# Fitting an antibody to a mixed surface on an Lrp/AsnC regulator

How does an antibody cover an exposed aromatic ring when polar and charged groups crowd around it? That was the chemical problem at this site on an Lrp/AsnC family transcriptional regulator from the TACK group. Nonpolar side chains gain from leaving water, while polar ones need new partners when they do. Every structure and binding outcome here was a prediction, with no experimental measurement behind it.

The target sequence was: MLEAFIAVSVRPSSTTDLKRSFSANEKIKEVFYVTGEFDFLMKVEAANTFELAKIIEGLRSQEGVENTVTFIVLEKLK

The starting antibody Fv was: VH: QVQLQESGPGLVKPSQTLSLTCSFSGFSISNDDYMFGWIRQPSGKGLEWLAHIFGSGFILYNPSLKSRLTISKDTSKNQVSLKITSVTAADTAVYFCARSTPEVPGFDSWGQGTLVTVSS VL: DIQMTQSTSSLSASVGDRVTITCRASQSVLNMFNWYQQKPGKAVKLLIYWASDLHSGVPSRFSGSGSGTDYTLTISSLQQEDFATYFCQQNLVLPFTFGQGTKLEIK

Modelled complex:
């Protein structure tokens, strides 16, 4: 099981719809509306890299999603 | 029984486009989560992953080759194709197509490979 | 890119020998790690996936072990049909990368 964090930037006009969509997405384990360069930070789990790629493509295909950056967890330190 | 067969030009001149086709039998390539990919092996060297396409049409490319690669599928012919533009001698290799499944992450079925030589 | 290093390019052995082939990844691959067998003119065969899971139809004399960066393929009692080239592969991070291969030859 892979764990990954995904930072997502969105078009400001899509923020409300995307908050609703991300909150309802069962593949997203945790999602936060955050300050800084990105608008959302989320944690996902996937069985393998191919399943992770499908999750990322699903996010990128949503109207208003402008960019994603993925951080695969190599080790949980705490 | 799943079988994969590569078909390619054998010989391609430098700067031209290399086109490869993989024909599948024993299942349909449409509308499933399976992935179909291309791997190559230069003579006496290791294997290099090139690209994958899902039955859904989602695509992954090797980032270092992405600008020269196009993978596509033709569901009516049950075929997956790969094009490599602007070829050089470095593209001379045996080209394999392969399948990946959701249950077995890896390349669980391969074709026998087809040699493509890039030469003047 | 994750480099996959098989420190031995060629290995000589006899039928019945226990053979071990090693592979090191340049960073942890979280057991997203596979072993393949290649014979000239034949389709490549998946042996082991998820570092240690035996693929369907592969003889039980094959086993995989390891974690993090260091992985091992073991053949417990070598058979005539096992003389081939063996490749490791990681499928955690794009691009998916392979080791350069270890050729297992008859002594």
């Amino acid at each position: 099981m892979l764990e990954a964090f995904i930072a997502v930037s969105v078009r400001p006009s899509s923020t409300t719809d995307l908050k609703r969509s991300f909150s309802a997405n069962e593949k997203i384990k945790e999602v936060f509306y955050v300050t800084g360069e990105f608008d959302f930070l989320m944690k996902v789990e996937a069985a393998n890299t191919f399943e992770l790629a499908k999750i990322i493509e699903g996010l990128r295909s949503q109207e208003g999603v402008e960019n994603t950056v993925t951080f695969i967890v190599l080790e949980k330190l705490k | 029984q799943v079988q994969l067969q590569e078909s390619g030009p054998g010989l391609v001149k430098p700067s031209q486009t290399l086109s490869l086709t993989c024909s599948f039998s024993g299942f349909s390539i449409s509308n499933d989560d399976y992935m179909f990919g291309w791997i190559r092996q230069p003579s006496g060297k290791g294997l290099e992953w090139l690209a994958h396409i899902f039955g859904s049409g989602f695509i992954l490319y090797n980032p270092s080759l992405k600008s020269r690669l196009t993978i596509s599928k033709d569901t009516s012919k049950n075929q997956v194709s790969l094009k490599i533009t602007s070829v050089t001698a470095a593209d001379t290799a045996v080209y394999f197509c392969a399948r990946s499944t959701p249950e077995v992450p890896g390349f669980d079925s391969w074709g026998q490979g087809t040699l493509v030589t890039v030469s003047s | 890119d994750i480099q996959m290093t098989q420190s031995t390019s060629s290995l000589s052995a006899s039928v019945g020998d226990r053979v071990t082939i090693t592979c090191r990844a340049s960073q942890s691959v979280l057991n997203m790690f596979n072993w393949y067998q290649q014979k000239p003119g034949k389709a490549v065969k998946l042996l082991i996936y998820w570092a240690s899971d035996l693929h369907s139809g592969v003889p039980s004399r094959f086993s995989g072990s390891g974690s993090g960066t260091d992985y091992t393929l073991t053949i417990s009692s070598l058979q005539q049909e096992d003389f081939a080239t063996y490749f490791c592969q990681q499928n955690l991070v794009l691009p998916f990368t392979f080791g350069q291969g270890t050729k297992l030859e008859i002594k």

Residues were numbered sequentially along each chain, without an antibody numbering scheme. At the outset, heavy M35, H52, F54 and S100 and light F96 surrounded target F50, which sat on a helix. Farther along that helix, heavy D33 paired with target K54. The light chain also met target N48 and T49, at the helix entrance, and a nonpolar patch of target L2, I72 and L74. Each round of swaps was compared with the reference, the best design so far.

## Round 1

Heavy L60->Y / light L92->E was expected to reduce affinity. Heavy L60 had rested on target A53, while light L92 had touched target L2 and I72 and made a backbone hydrogen bond to target T49. The variant could not be placed reliably. A charge beside the nonpolar patch may have been costly, though the larger tyrosine could also have mattered.

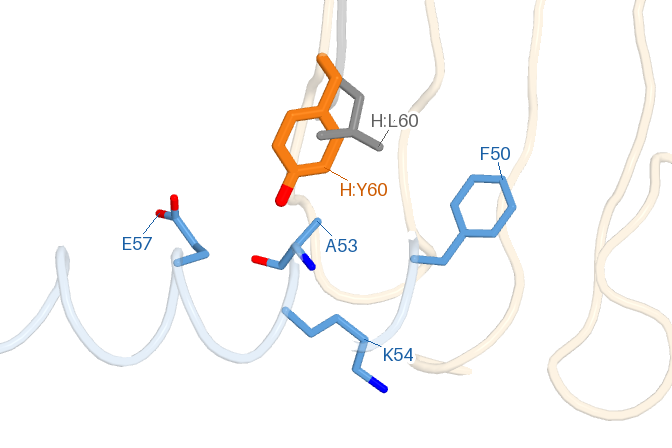
Heavy L60->Y is overlaid on the reference pose near target F50, A53, K54 and E57, with the old side chain gray, the new orange and the target blue. Each close-up shows one of several predicted models, with close polar atoms joined by dashes; only those that persist from model to model count as bonds in the text.

## Round 2

With heavy F54->L / heavy F58->H / light M32->K, expected affinity was about unchanged, and the reference stayed. The pose, however, was different. Heavy F54 had covered target F50 and K54, and heavy F58 target A53 and E57, but neither replacement held a steady contact. Light residue 32 left target L2 and N48 for a salt bridge with target D39 and a hydrogen bond to the backbone of target G36.

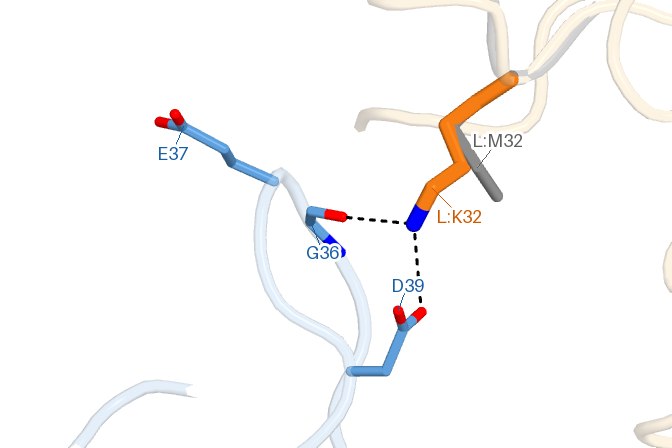
Light M32->K is shown near target G36, E37 and D39, with the old binder overlaid on the new pose.

## Round 3

Heavy M35->A / heavy S100->M / heavy T101->I was predicted to reduce affinity. Heavy M35 and S100 had both touched target F50, whereas heavy T101 had no steady partner. No dependable pose emerged, so the contacts could not say which swap was responsible.

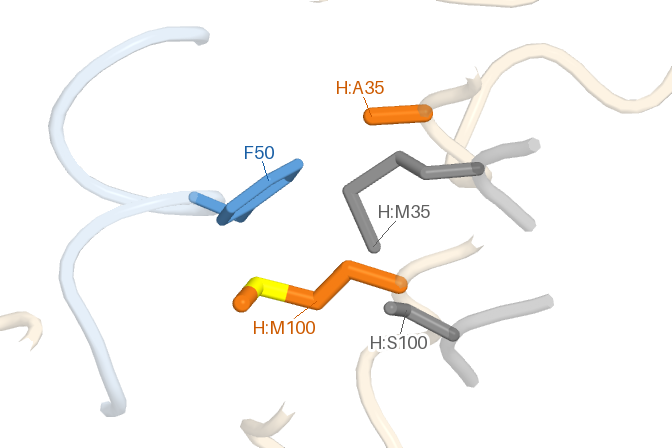
Heavy M35->A / heavy S100->M is shown beside target F50.

## Round 4

For heavy D33->P / heavy F58->R / light L30->M, the expectation was reduced affinity. The swaps removed the carboxylate paired with target K54, the ring over target A53 and E57, and the leucine against target L74. The new arrangement was uncertain. Proline, which restricts the backbone, may also have reshaped the first heavy loop.

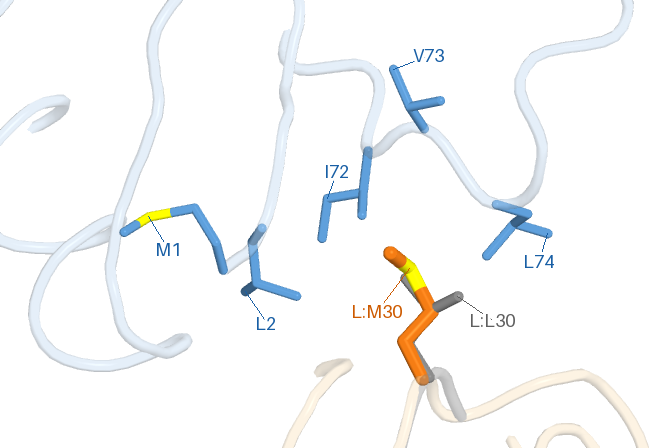
Light L30->M is overlaid on the reference pose near target L2, I72 and L74.

## Round 5

Next came heavy D33->Q / heavy F54->K / light L92->Y, which was expected to reduce affinity. No trustworthy pose was found. Target K54 had faced an aspartate and an aromatic ring, and offering it a neutral amide and another lysine plausibly made the charges less compatible. Tyrosine also added bulk where light L92 had met target L2 and I72.

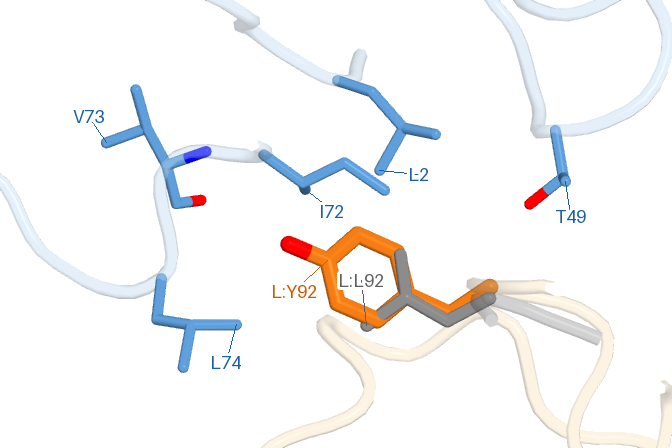
Light L92->Y is overlaid on the reference pose near target L2, T49, I72 and L74.

## Round 6

Light N91->Y / light F96->W reduced the predicted affinity. In the third light loop, N91 had made a backbone hydrogen bond to target T49, and F96 had leaned on target T49 and F50. Both replacements were larger and may have crowded the start of the helix, although the modelled complex was too uncertain to show it.

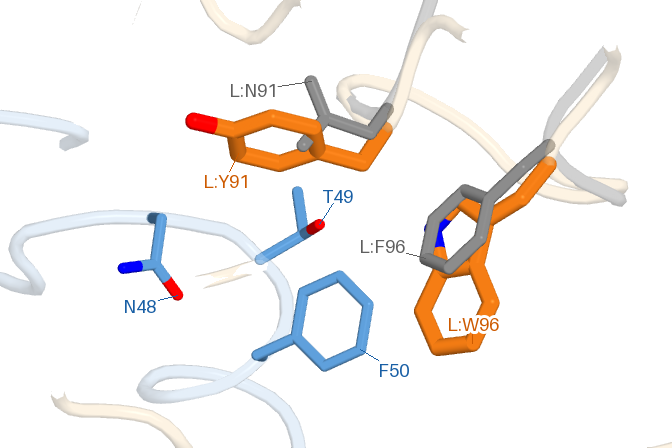
Light N91->Y / light F96->W appears with target N48, T49 and F50.

## Round 7

After heavy M35->L / heavy F54->N / heavy S100->P, affinity was expected to fall, leaving the starting design as the reference. All three original residues had contacted target F50, and the variant had no convincing placement. Disturbing several sides of that ring's enclosure at once was a possible cause.

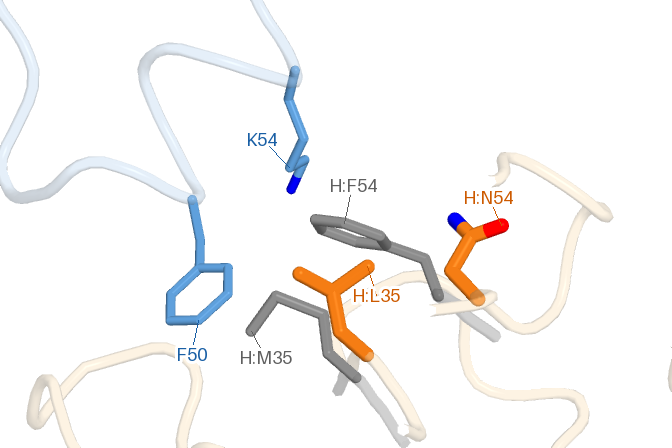
Heavy F54->N / heavy M35->L is overlaid on the reference pose beside target F50 and K54.

## Round 8

Heavy T101->A / heavy P102->E / light M32->E was expected to enhance affinity, and this design became the reference. Heavy P102 had only grazed target N48 and E51. Glutamate there made a backbone hydrogen bond to target N48 and a salt bridge with target K54. Heavy residue 101 still had no steady partner, and light E32 kept target N48 but left target L2.

Elsewhere, heavy D33 lost its salt bridge, heavy S100 its packing against target F50, and heavy P105 its contact with target N48. Removing a proline may have let the third heavy loop settle more favorably, but no swap was tested alone.

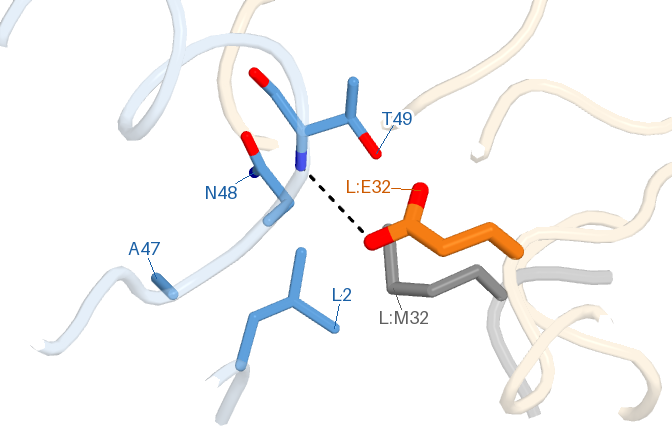
Light M32->E is shown among target L2, A47, N48 and T49.

## Round 9

The prediction for heavy H52->F / heavy E102->H / light E32->L was reduced affinity. Heavy F52 still touched target F50. Heavy H102 kept the backbone bond to target N48 but traded the salt bridge with target K54 for contact with target E51. Light L32 added target L2, and further packing appeared elsewhere. Those gains did not translate into an advantage, and the contacts singled out no cause.

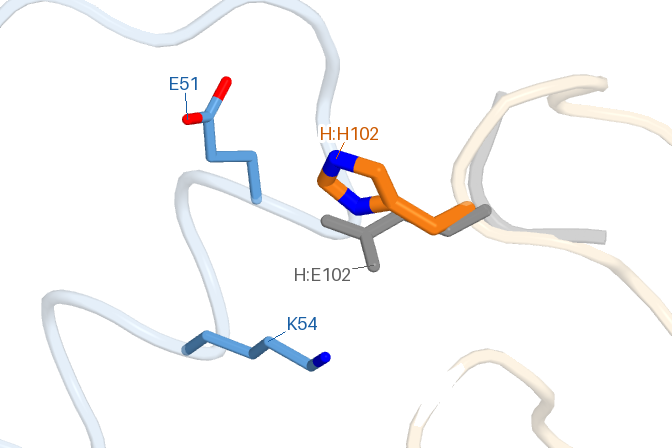
Heavy E102->H appears beside target E51 and K54.

## Round 10

Heavy F54->R / light E32->D was expected to reduce affinity sharply. The variant lacked a reliable pose. Arginine brought positive charge to a position that had lain against target F50 and K54, so repulsion from the lysine was plausible. Aspartate kept the charge of light E32 but shortened its reach toward target N48.

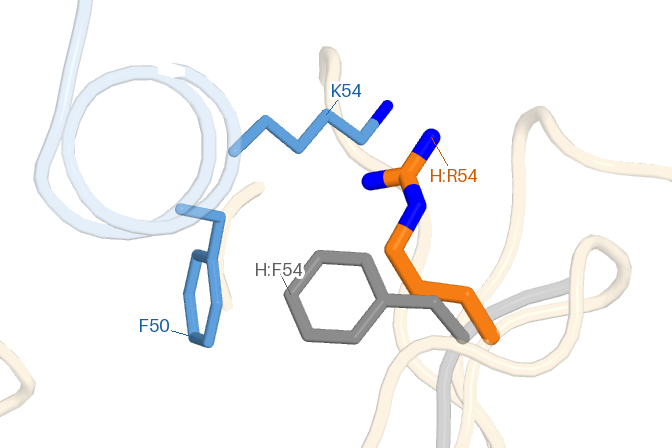
Heavy F54->R is overlaid on the reference pose near target F50 and K54.

## Round 11

Heavy F54->L / heavy E102->S left expected affinity much the same and was not carried forward. The leucine only brushed target F50 and K54, while heavy L60 gained contact with target F50. Serine lost the salt bridge to target K54 yet kept the backbone bond to target N48. This suggested that neither the ring nor that salt bridge was indispensable, although the new packing may have compensated.

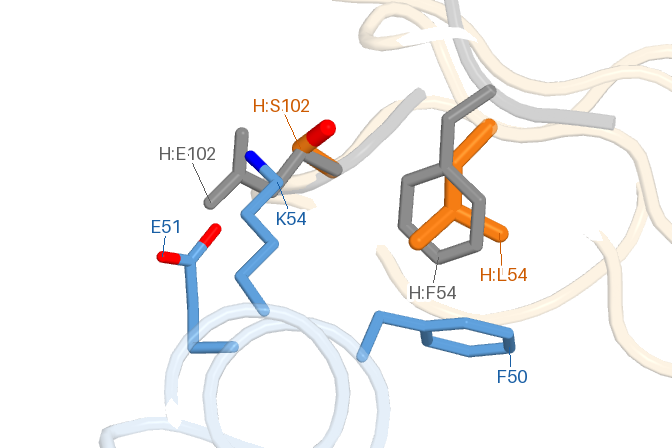
Heavy E102->S / heavy F54->L is shown with target F50, E51 and K54.

## Round 12

With heavy P105->S / light L92->P, predicted affinity dropped steeply. In the reference, heavy P105 lay against target F50, and light L92 against target L2 and I72. The new contacts could not be established. Removing proline from one loop and adding it to another could have altered both backbones while sacrificing nonpolar contact.

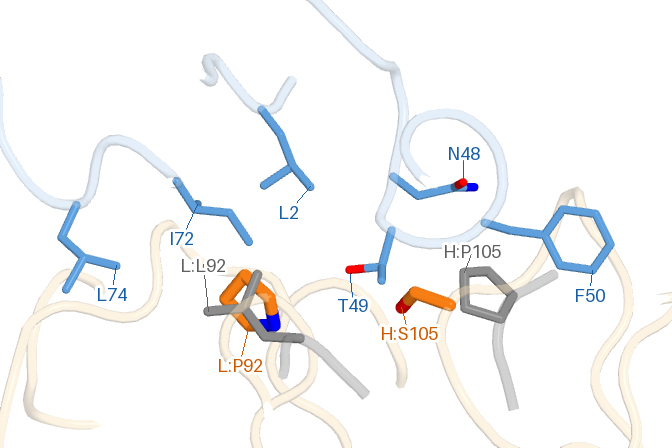
Light L92->P / heavy P105->S appears with target L2, N48, T49, F50, I72 and L74.

## Round 13

Heavy D32->E / heavy P105->N was expected to enhance affinity, and both swaps entered the reference. Heavy N105 kept the contact with target F50, added target N48 and hydrogen-bonded to target T49. Its neutral amide seemed suited to this polar border of the ring. Heavy E32, like the aspartate before it, only skimmed target K54, though an indirect contribution remained possible.

Around them, heavy D33 regained its salt bridge, heavy F54 reached target A53, and heavy S56 hydrogen-bonded to target E57. Heavy H52 and light F96 lost their packing against target F50.

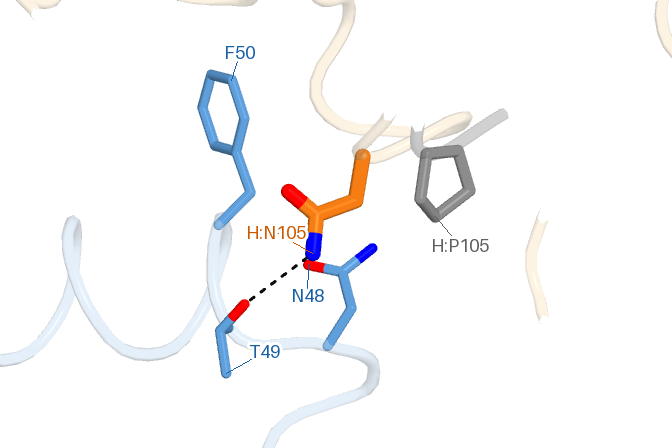
Heavy P105->N is shown beside target N48, T49 and F50.

## Round 14

Heavy S100->D / heavy N105->D brought a large reduction in expected affinity. The contacts alone did not explain it. Heavy D100 lay against target F50, which serine had scarcely reached, and heavy D105 kept its packing while bonding to the backbone of target T49 and F50. One reasonable inference was that stripping water from two carboxylates beside an aromatic ring cost more than those bonds repaid.

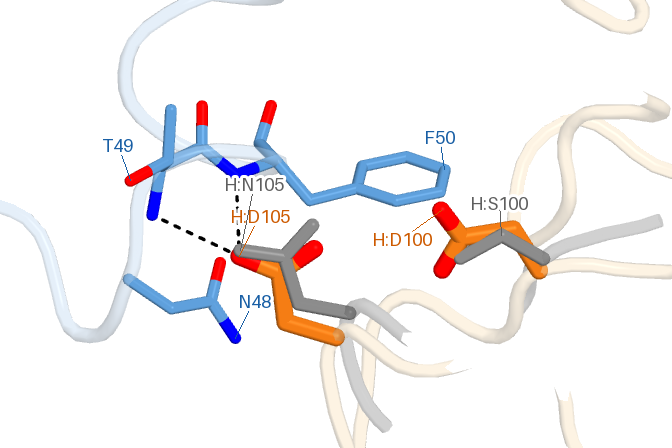
Heavy N105->D / heavy S100->D appears near target N48, T49 and F50.

## Round 15

Heavy N105->F / light E32->T was predicted to reduce affinity greatly. In the reference, both residues touched target N48 and hydrogen-bonded to target T49, with light E32 also engaging that threonine's backbone. No credible pose remained. Phenylalanine's side chain could not supply such bonds, and threonine was shorter than glutamate, so this polar network was probably disrupted.

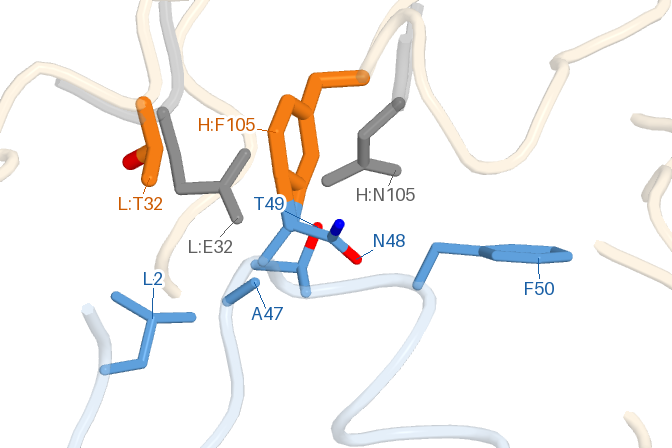
Heavy N105->F / light E32->T is shown with target L2, A47, N48, T49 and F50.

## Round 16

For light L30->I / light L92->Y, much lower affinity was expected. The two leucines had shared target L2, with light L30 also covering target L74 and light L92 target I72. The variant's placement was unresolved. Both replacements offered ample nonpolar surface, which hinted that shape mattered on this patch.

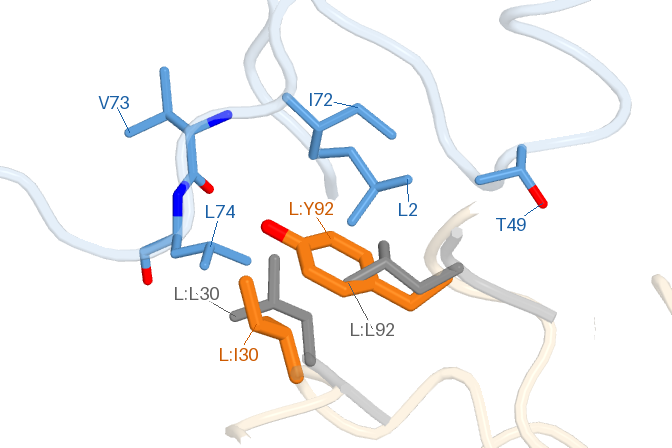
Light L92->Y / light L30->I is overlaid on the reference pose near target L2, I72 and L74.

## Round 17

Heavy M35->A / heavy S100->M was expected to enhance affinity, giving a new reference. Heavy M100 settled against target F50, where serine had made only glancing contact. Heavy A35 still touched the ring, while heavy N105 no longer did. Moving the flexible methionine from one loop to another may have enclosed the ring more snugly.

The same pair had accompanied a predicted loss in round 3. That variant also carried heavy T101->I and lacked the swaps adopted since, and either difference could have explained the reversal.

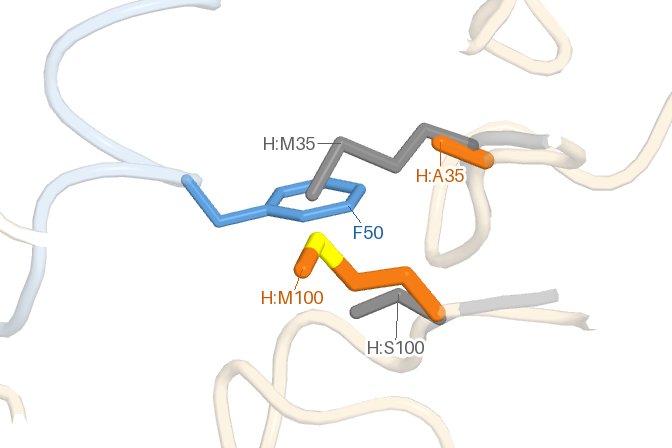
Heavy M35->A / heavy S100->M appears around target F50.

## Round 18

Heavy E102->V / light L30->F was expected to reduce affinity substantially. Heavy E102 had made a backbone bond to target N48, touched target F50 and paired with target K54, despite the nearby like charge of target E51. Light L30 had covered target L2 and L74. Without a dependable pose, valine's branching near the backbone and phenylalanine's bulk both remained possible causes.

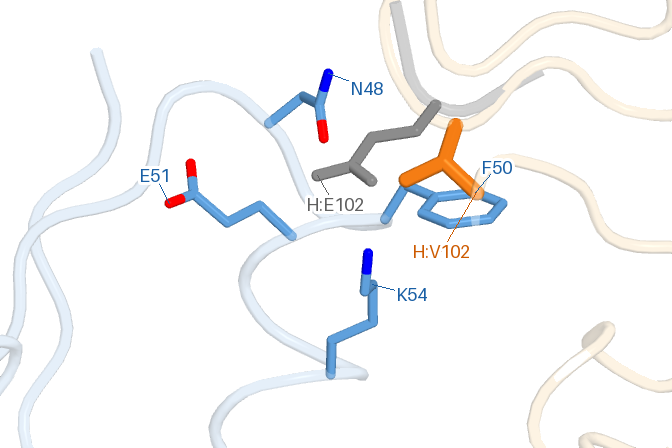
Heavy E102->V is overlaid on the reference pose near target N48, F50, E51 and K54.

## What the predictions favored

The best design came from round 17 and combined the swaps of rounds 8, 13 and 17. It was expected to bind far more strongly than the start, with moderate confidence in its modelled interface.

Its sequence was: VH: QVQLQESGPGLVKPSQTLSLTCSFSGFSISNEDYAFGWIRQPSGKGLEWLAHIFGSGFILYNPSLKSRLTISKDTSKNQVSLKITSVTAADTAVYFCARMAEEVNGFDSWGQGTLVTVSS VL: DIQMTQSTSSLSASVGDRVTITCRASQSVLNEFNWYQQKPGKAVKLLIYWASDLHSGVPSRFSGSGSGTDYTLTISSLQQEDFATYFCQQNLVLPFTFGQGTKLEIK

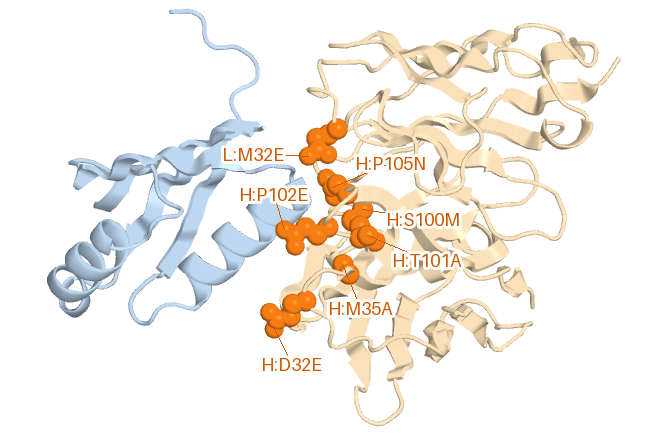
The whole final complex shows the target in pale blue, the binder in pale orange and the side chains changed from the start as orange spheres.

The predictions favored a nonpolar enclosure for target F50, with a small residue at heavy 35, methionine at heavy 100 and a hydrophobic side chain at heavy 54. Beside it, they favored hydrogen-bonding partners for target N48 and T49: the amide of heavy N105, the long carboxylate of light E32, and the backbones of heavy 102 and light 91. Heavy D33 and E102 met the charge of target K54, although serine at heavy 102 was tolerated in one combination. Heavy F58 covered target A53 and E57, and leucines at light 30 and 92 fitted the patch of target L2, I72 and L74.

Because swaps always came in groups, the warnings were tentative. The predictions argued against positive charge at heavy 54, paired aspartates at heavy 100 and 105, larger rings around target T49, and replacing the light-chain leucines on the nonpolar patch.